Interface mutations in a nanobody designed against ribosomal protein uS15

An exposed leucine on a helix of the target, small ribosomal subunit protein uS15, sits at the centre of the site covered by this 116-residue nanobody. All structures and effects on binding described here are computed rather than measured, and may be mistaken.

Target sequence: MTVSKERKAELTAEFGATPQDTGNPRVQVAILTERIRELTEHMKSHQKDFHTRRGLLMLVGRRRRLLSYIKKNDILEYRELIAKLGIRDNIQ

Starting binder sequence: QLQLVESGGGLVQAGGSLRLSCTASGSTALMGWFRQGPGKEREFVAVINVSDGKTYYVDSVKGRFTISRDNAKNTLYLQMNSLKSEDTAVYYCAATSPFYPEKNYWGKGTRVTVSS

The two are predicted to dock like this:
């Protein structure tokens, strides 16, 4: 399941420094979070879709690595981002 | 280099109020407060995003603490109401610069002691 081009543009504008800031780790975490939530909702009614389940787990791992990078370099950014997105603080 | 200078710490009785201030020497993107209690790790308290004014708090202070900022004075505030002994800590101002991302700047801290 993919986030639309239009939705990605909205997230880039909200989370990035400029509307063109697509490579920003903050923006990537926002996009991943939306994809994770959409796939999680899909899995509630499609529990035997093992292809999608594997994809969901890979996205969660990717977001965790990005969050770890952000936390290591900027704890204040990490805290604002997880609070804004409603993510649990699981990064050591 | 962005410099942060805190003030306003002190001794206060439980249930009381205190306001902390932090003046930044330059432009900031995020500003916030952390605290470190006796024998504890530094913990997040609150953050404000300078560009949109949105604020976020740790659950334990929601409804009691208010983070705000005076844009003209480049000064961050933390209004602390209904203080509890568990709020006893050194409070640190933190900020990020729009010019040097991935770098946090910290003040020296201001001590808050809440007595029963």
């Amino acid at each position: 399941m993919t986030v639309s081009k239009e939705r990605k543009a909205e997230l880039t504008a909200e989370f990035g420094a400029t509307p063109q800031d697509t490579g920003n780790p903050r923006v990537q975490v926002a996009i991943l979070t939306e994809r994770i939530r959409e796939l999680t909702e899909h899995m509630k009614s499609h529990q035997k879709d093992f292809h999608t389940r594997r994809g969901l787990l890979m996205l969660v791992g990717r977001r965790r690595r990005l969050l770890s990078y952000i936390k290591k370099n900027d704890i204040l950014e990490y805290r604002e981002l997880i609070a804004k997105l409603g993510i649990r603080d699981n990064i050591q | 280099q962005l410099q942060l200078v805190e003030s306003g710490g002190g001794l206060v009785q439980a249930g009381g109020s205190l306001r902390l201030s932090c003046t930044a020497s330059g432009s900031t993107a995020l500003m916030g407060w952390f605290r470190q209690g006796p024998g504890k790790e530094r913990e997040f308290v609150a953050v404000i995003n300078v560009s949109d004014g949105k604020t976020y708090y740790v659950d334990s202070v929601k409804g009691r603490f208010t983070i705000s900022r005076d844009n003209a004075k480049n000064t961050l505030y933390l209004q602390m109401n209904s203080l509890k002994s568990e709020d006893t800590a050194v409070y640190y101002c933190a900020a990020t610069s729009p010019f040097y991302p991935e770098k946090n700047y910290w003040g020296k801290g201001t001590r808050v002691t809440v007595s029963s």

Residues are numbered sequentially along each chain, not by an antibody convention. The central leucine is target Leu76, surrounded by binder Leu30, Phe34 and Val47. Beside it on the target lies Ile75, and around this hydrophobic pair are acidic Asp74, Glu77 and Glu80 and basic Arg79 and Lys84. Each mutant is made from, and compared with, the best design so far, initially the starting binder.

1. Note on Leu30 to Ile with Thr96 to Ile: predicted binding falls sharply. Binder Leu30 rests against target Leu76, Glu77 and Glu80, while Thr96 grazes target Asp74 and Leu76. The mutant cannot be placed reliably on the target. Altered branching at 30 or added bulk at 96 may spoil the fit around Leu76, and neither mutation is kept.

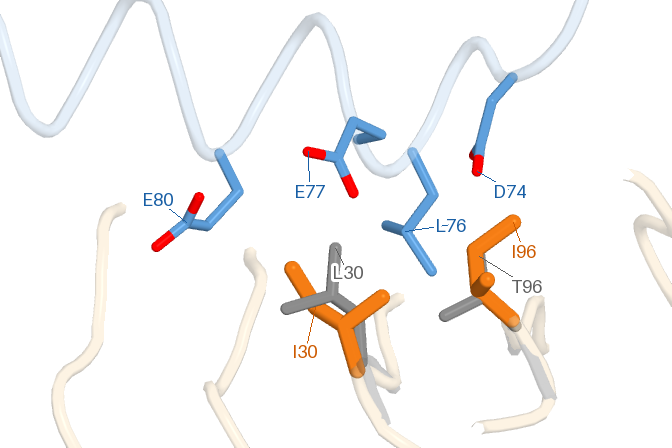
Leu30 to Ile and Thr96 to Ile, overlaid on the earlier pose near target Asp74, Leu76, Glu77 and Glu80, with old side chains gray, new ones orange and target residues blue. Here and below, any dashes link polar atoms that lie close in one sampled model; the discussion ignores those that don't recur across predictions.

2. Ser51 to Lys seems to enhance predicted affinity. The serine has no lasting contact with the target, whereas the longer lysine just reaches target Ala13 and Gly16, where a helix gives way to a loop. A positive charge may suit the backbone carbonyls there, although such light contact explains little. Lys51 is carried forward.

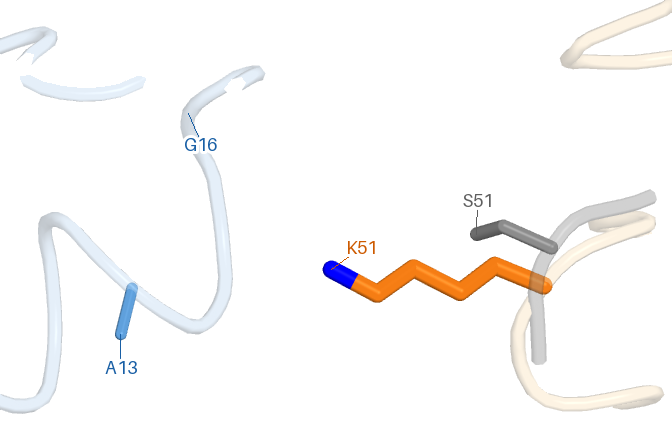
Ser51 to Lys beside target Ala13 and Gly16.

3. If Lys51 to Trp and Glu102 to Thr are engineered into this binder, the target is predicted to find it a much looser partner. Trp51 loses the lysine's light contact with target Ala13 and Gly16. Binder Glu102 lies against target Tyr69 and hydrogen-bonds to it, but the shorter threonine only brushes target Asn73 and Asp74. Either loss could matter, and both mutations are dropped.

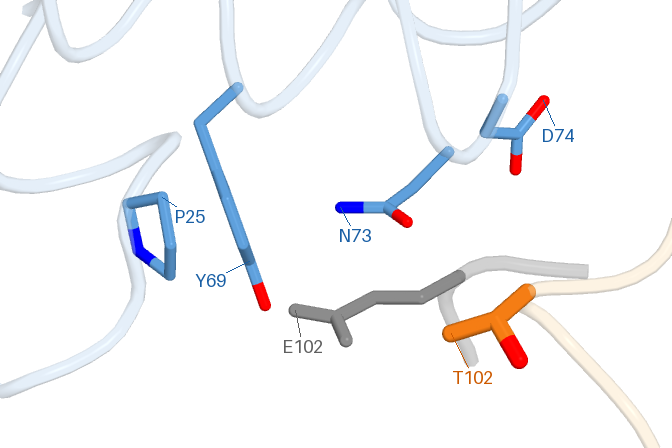
Glu102 to Thr with target Pro25, Tyr69, Asn73 and Asp74.

4. Tyr56 to Arg with Thr96 to Val is expected to weaken the complex greatly. Binder Tyr56 lies across target Glu80, Ala83 and Lys84, and Thr96 is just within reach of target Asp74 and Leu76. No dependable binding mode emerges for the mutant. Arginine would replace an aromatic ring with a positive charge near Lys84, and valine would remove a hydroxyl near Asp74. Either may be responsible, and neither is retained.

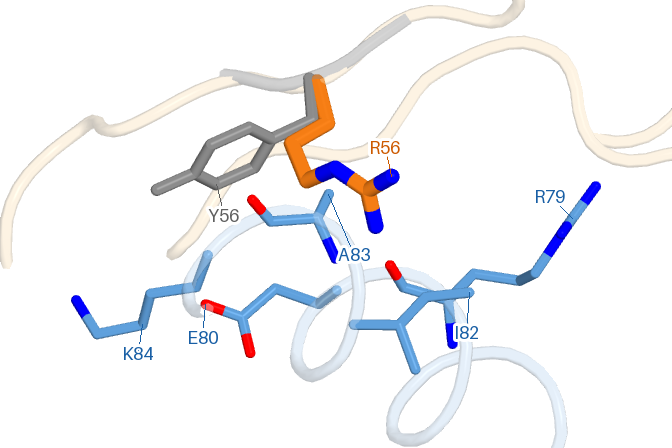
Tyr56 to Arg, overlaid on the earlier pose near target Arg79, Glu80, Ala83 and Lys84.

5. Applied together, Leu30 to Trp and Lys51 to Ile are predicted to be highly detrimental to binding. Binder Leu30 fits against target Leu76, Glu77 and Glu80, and Lys51 skims target Ala13 and Gly16, but the mutant's placement is uncertain. The indole may crowd the helix, while isoleucine gives up the lysine's charge and reach. The pair is set aside.

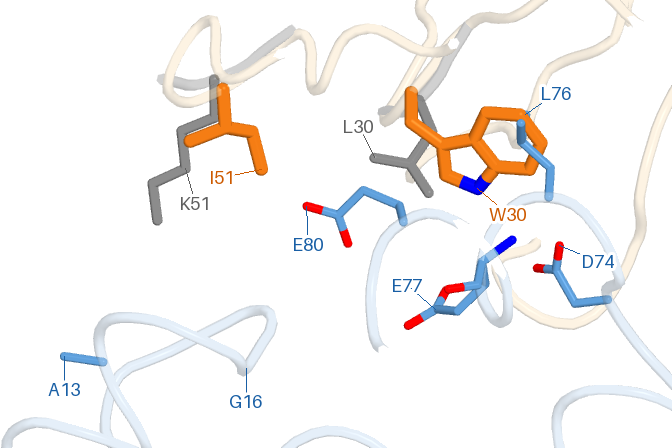
Leu30 to Trp and Lys51 to Ile, overlaid on the earlier pose near target Ala13, Gly16, Leu76, Glu77 and Glu80.

6. Note on Gly32 to Tyr with Lys103 to Tyr: computed binding drops steeply. Binder Gly32 lightly meets target Leu76, as Lys103 does target Asn73 and Asp74. The mutant has no trustworthy docked arrangement. A ring at 32 could occupy space that Leu76 needs, although its effect cannot be separated from that at 103. Neither mutation is kept.

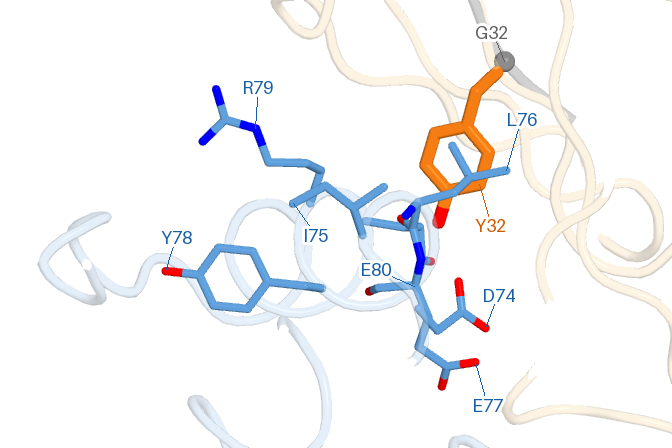
Gly32 to Tyr, overlaid on the earlier pose beside target Asp74 through Glu80.

7. Leu30 to Trp alone seems to diminish predicted affinity greatly. The leucine's packing against target Leu76, Glu77 and Glu80 gives way to an ill-defined complex. Tryptophan is thus enough to cause a large loss without the accompanying mutation of mutant 5, probably because it is too bulky. Leu30 stays.

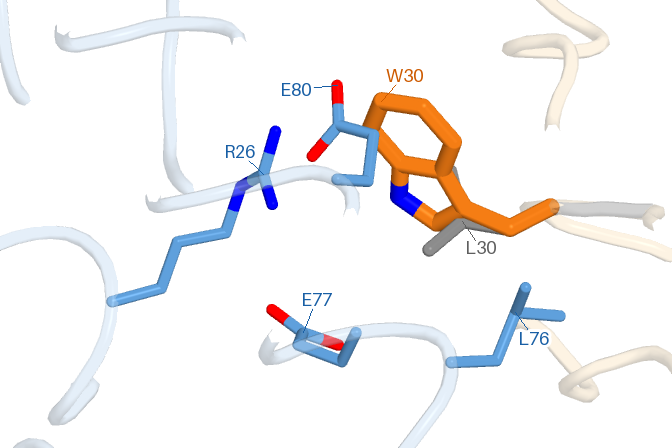
Leu30 to Trp, overlaid on the earlier pose near target Arg26, Leu76, Glu77 and Glu80.

8. If Leu30 to Asn and Thr96 to Val are introduced, the binder is expected to become a far looser partner. Both original side chains meet target Leu76, the leucine closely and the threonine faintly, while the new contacts cannot be assigned. Asparagine is close to leucine in size but polar, so it plausibly covers Leu76 poorly. Valine may also contribute, and both are discarded.

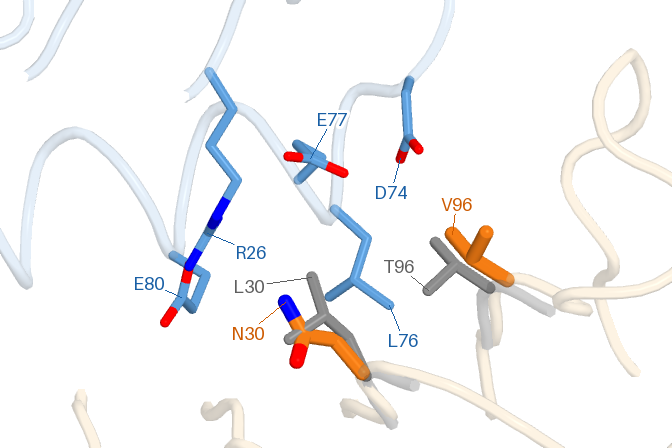
Leu30 to Asn and Thr96 to Val, overlaid on the earlier pose near target Asp74, Leu76, Glu77 and Glu80.

9. Leu30 to Ile with Asp52 to Glu is expected to weaken the complex. Ile30 retains the packing against target Leu76, Glu77 and Glu80, and Glu52 preserves the salt bridge to target Lys84. However, the longer acid approaches target Glu14 and Glu80, and binder Tyr56 loses its contact with Glu80. Charge repulsion is a plausible cause, though it is not isolated. The best design so far is unchanged.

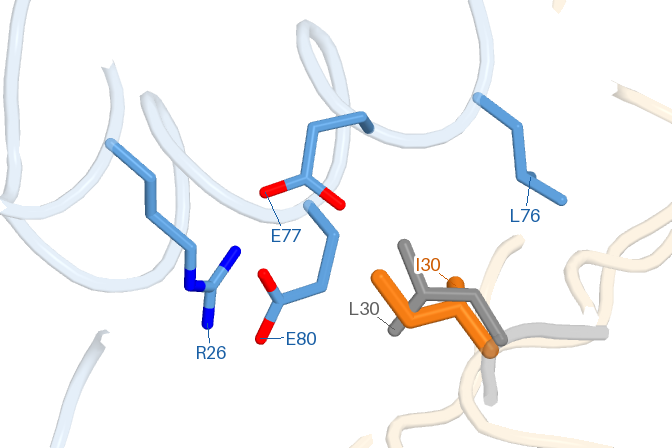
Leu30 to Ile with target Arg26, Leu76, Glu77 and Glu80.

10. Applied to this binder, Asp52 to Asn with Lys103 to Leu is predicted to be strongly detrimental. Binder Asp52 pairs with target Lys84, and Lys103 sits at the edge of target Asn73 and Asp74. The mutant's orientation is unresolved, but a neutral amide cannot form the salt bridge, and leucine removes a positive charge near an acid. Either could account for the loss, and neither goes forward.

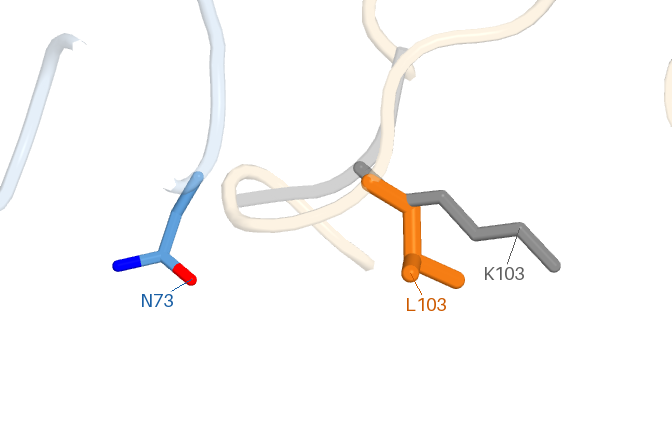
Lys103 to Leu, overlaid on the earlier pose near target Asn73.

11. Note on Val47 to Tyr: modelled binding goes down markedly. Binder Val47 nestles against target Leu76 and Glu80, whereas the tyrosine mutant finds no convincing fit. This framework position probably lacks room for an aromatic ring, and valine is retained.

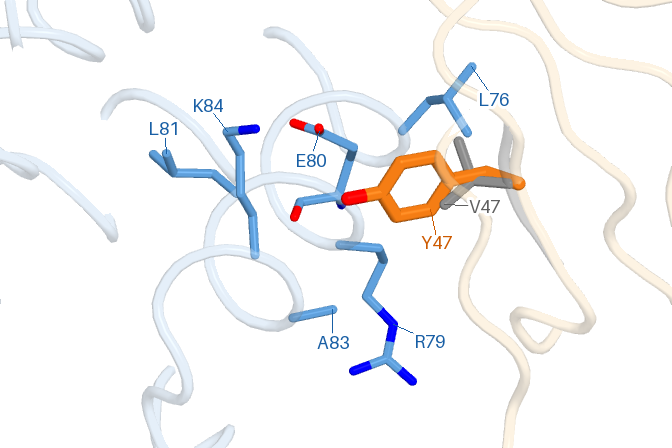
Val47 to Tyr, overlaid on the earlier pose near target Leu76, Arg79, Glu80 and Ala83.

12. Leu30 to Tyr with Glu102 to Asp seems to diminish computed affinity severely. Binder Leu30 covers target Leu76, Glu77 and Glu80, and Glu102 hydrogen-bonds to target Tyr69, but the replacements' contacts are uncertain. Tyrosine may be too large, as inferred for tryptophan, and aspartate may fall short of Tyr69. Both are dropped.

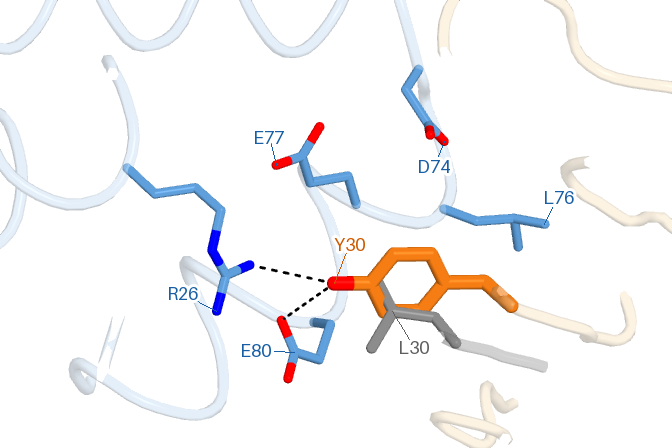
Leu30 to Tyr with target Arg26, Asp74, Leu76, Glu77 and Glu80.

13. If Asn104 to Asp is engineered in, the target is predicted to find the binder a much looser partner. Binder Asn104 hydrogen-bonds to target Asp74 and to the backbone of Ile75 and Leu76, while the mutant yields no well-defined complex. Aspartate has nearly the same shape, so the likely causes are the lost amide donor and a negative charge facing Asp74. Asn104 stays.

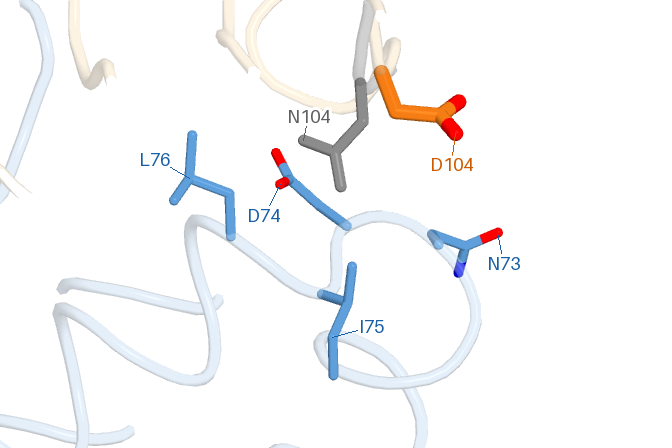
Asn104 to Asp, overlaid on the earlier pose near target Asn73, Asp74, Ile75 and Leu76.

14. Phe99 to Gly with Lys103 to Arg is expected to strengthen the complex. Phe99 has no consistent target contact, and Gly99 only grazes target Ala17. Arg103 keeps the lysine's faint contact with target Asp74, but not with Asn73. Elsewhere, binder Thr96 now lies against Asp74 and hydrogen-bonds to it, and binder Tyr100 meets target Asn24, although Asn104 loses its bond to the target Leu76 backbone. Glycine may let the binder's third variable loop resettle, but neither mutation can be credited alone. Both are carried forward.

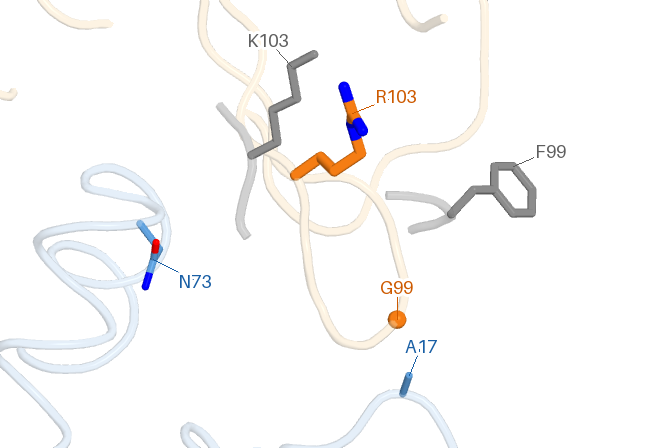
Phe99 to Gly and Lys103 to Arg with target Ala17 and Asn73.

15. Applied to this binder, Thr96 to Leu is predicted to be very detrimental to binding. The threonine offers a hydrogen bond and close packing to target Asp74, and the mutant cannot be positioned with confidence. Leucine lacks the hydroxyl and probably pushes nonpolar bulk against the carboxylate. Thr96 is retained.

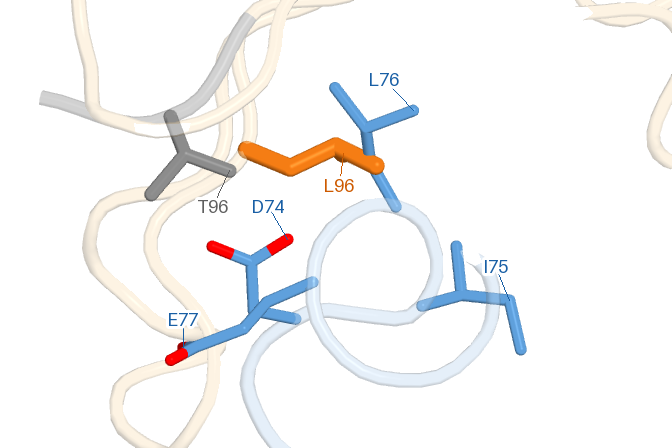
Thr96 to Leu, overlaid on the earlier pose near target Asp74, Ile75, Leu76 and Glu77.

16. Note on Pro101 to Gln with Glu102 to Leu: predicted binding goes up. In the best design so far, binder Glu102 has come to lie against the like charges of target Asp74 and Glu77. Leu102 instead settles onto target Tyr69, Ile70 and Asn73, plausibly exchanging repulsion for hydrophobic contact. Binder Tyr100 also shifts, leaving target Asn24, Pro25 and Tyr69 for Gly16, Ala17 and Arg26. Neither residue at 101 contacts the target steadily, though removing proline may free the loop. Both mutations are kept, with their separate contributions unknown.

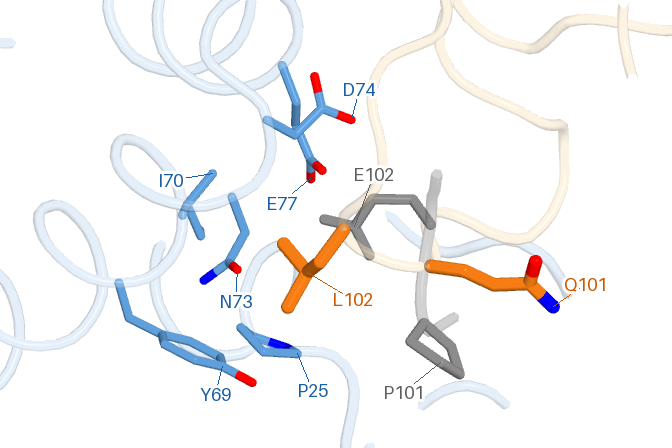
Pro101 to Gln and Glu102 to Leu with target Tyr69, Ile70, Asn73, Asp74 and Glu77.

17. Gly32 to Val with Tyr100 to Met seems to diminish predicted affinity greatly. Binder Gly32 lies just beside target Leu76, and Tyr100 spans target Gly16, Ala17, Arg26 and Glu77. The mutant has no reliable placement. Valine may crowd Leu76, or flexible methionine may be a poor substitute for the broad ring. Neither is adopted.

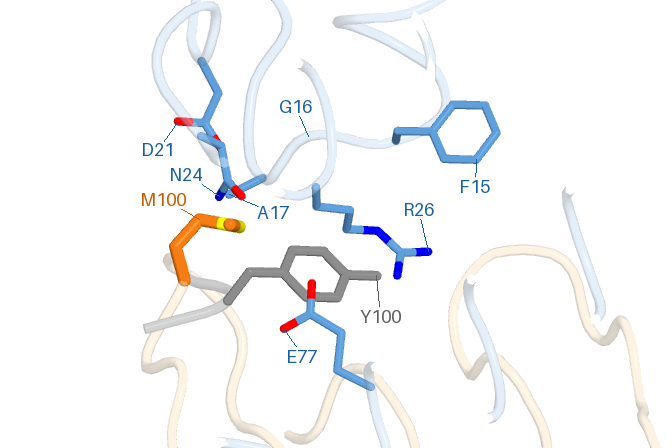
Tyr100 to Met, overlaid on the earlier pose near target Gly16, Ala17, Arg26 and Glu77.

The best design overall is mutant 16, which carries Ser51 to Lys, Phe99 to Gly, Pro101 to Gln, Glu102 to Leu and Lys103 to Arg. It is predicted to bind far better than the starting design, and its interface is modelled with confidence.

Final binder sequence: QLQLVESGGGLVQAGGSLRLSCTASGSTALMGWFRQGPGKEREFVAVINVKDGKTYYVDSVKGRFTISRDNAKNTLYLQMNSLKSEDTAVYYCAATSPGYQLRNYWGKGTRVTVSS

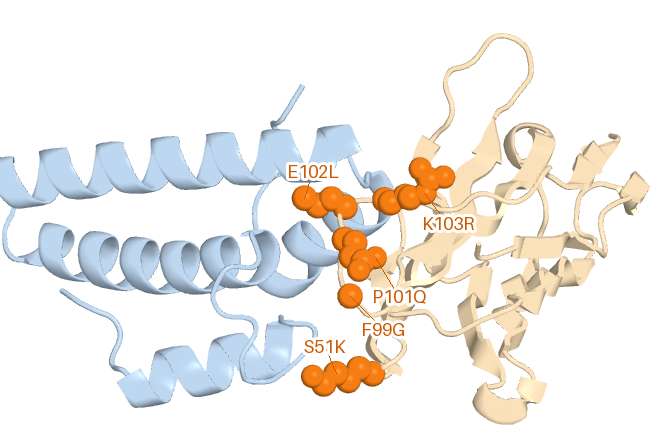
The whole final complex, with the target pale blue, the binder pale orange and side chains that differ from the start as orange spheres.

The predictions favor a close hydrophobic fit around target Ile75 and Leu76, supplied by binder Leu30, Phe34, Val47 and Trp106, with Gly32 probably leaving needed room. Along the same helix, binder Phe44 meets target Arg79, Tyr56 covers target Glu80, Ala83 and Lys84, Asn49 hydrogen-bonds to target Glu80, and Asp52 pairs with target Lys84. Target Asp74 appears best served by small, neutral hydrogen-bond donors, here Thr96 and Asn104. At the rim, the favored binder residues are Lys51, which bonds to the target Ala13 backbone in the final model, and, on the evidence of paired mutations, an aromatic Tyr100 and a hydrophobic Leu102.

Single mutations argue against large aromatic side chains at binder positions 30 and 47, leucine at 96 and an acid at 104. Less directly, the predictions favor keeping a short acid at 52 and steering binder carboxylates away from target Glu14, Asp74, Glu77 and Glu80.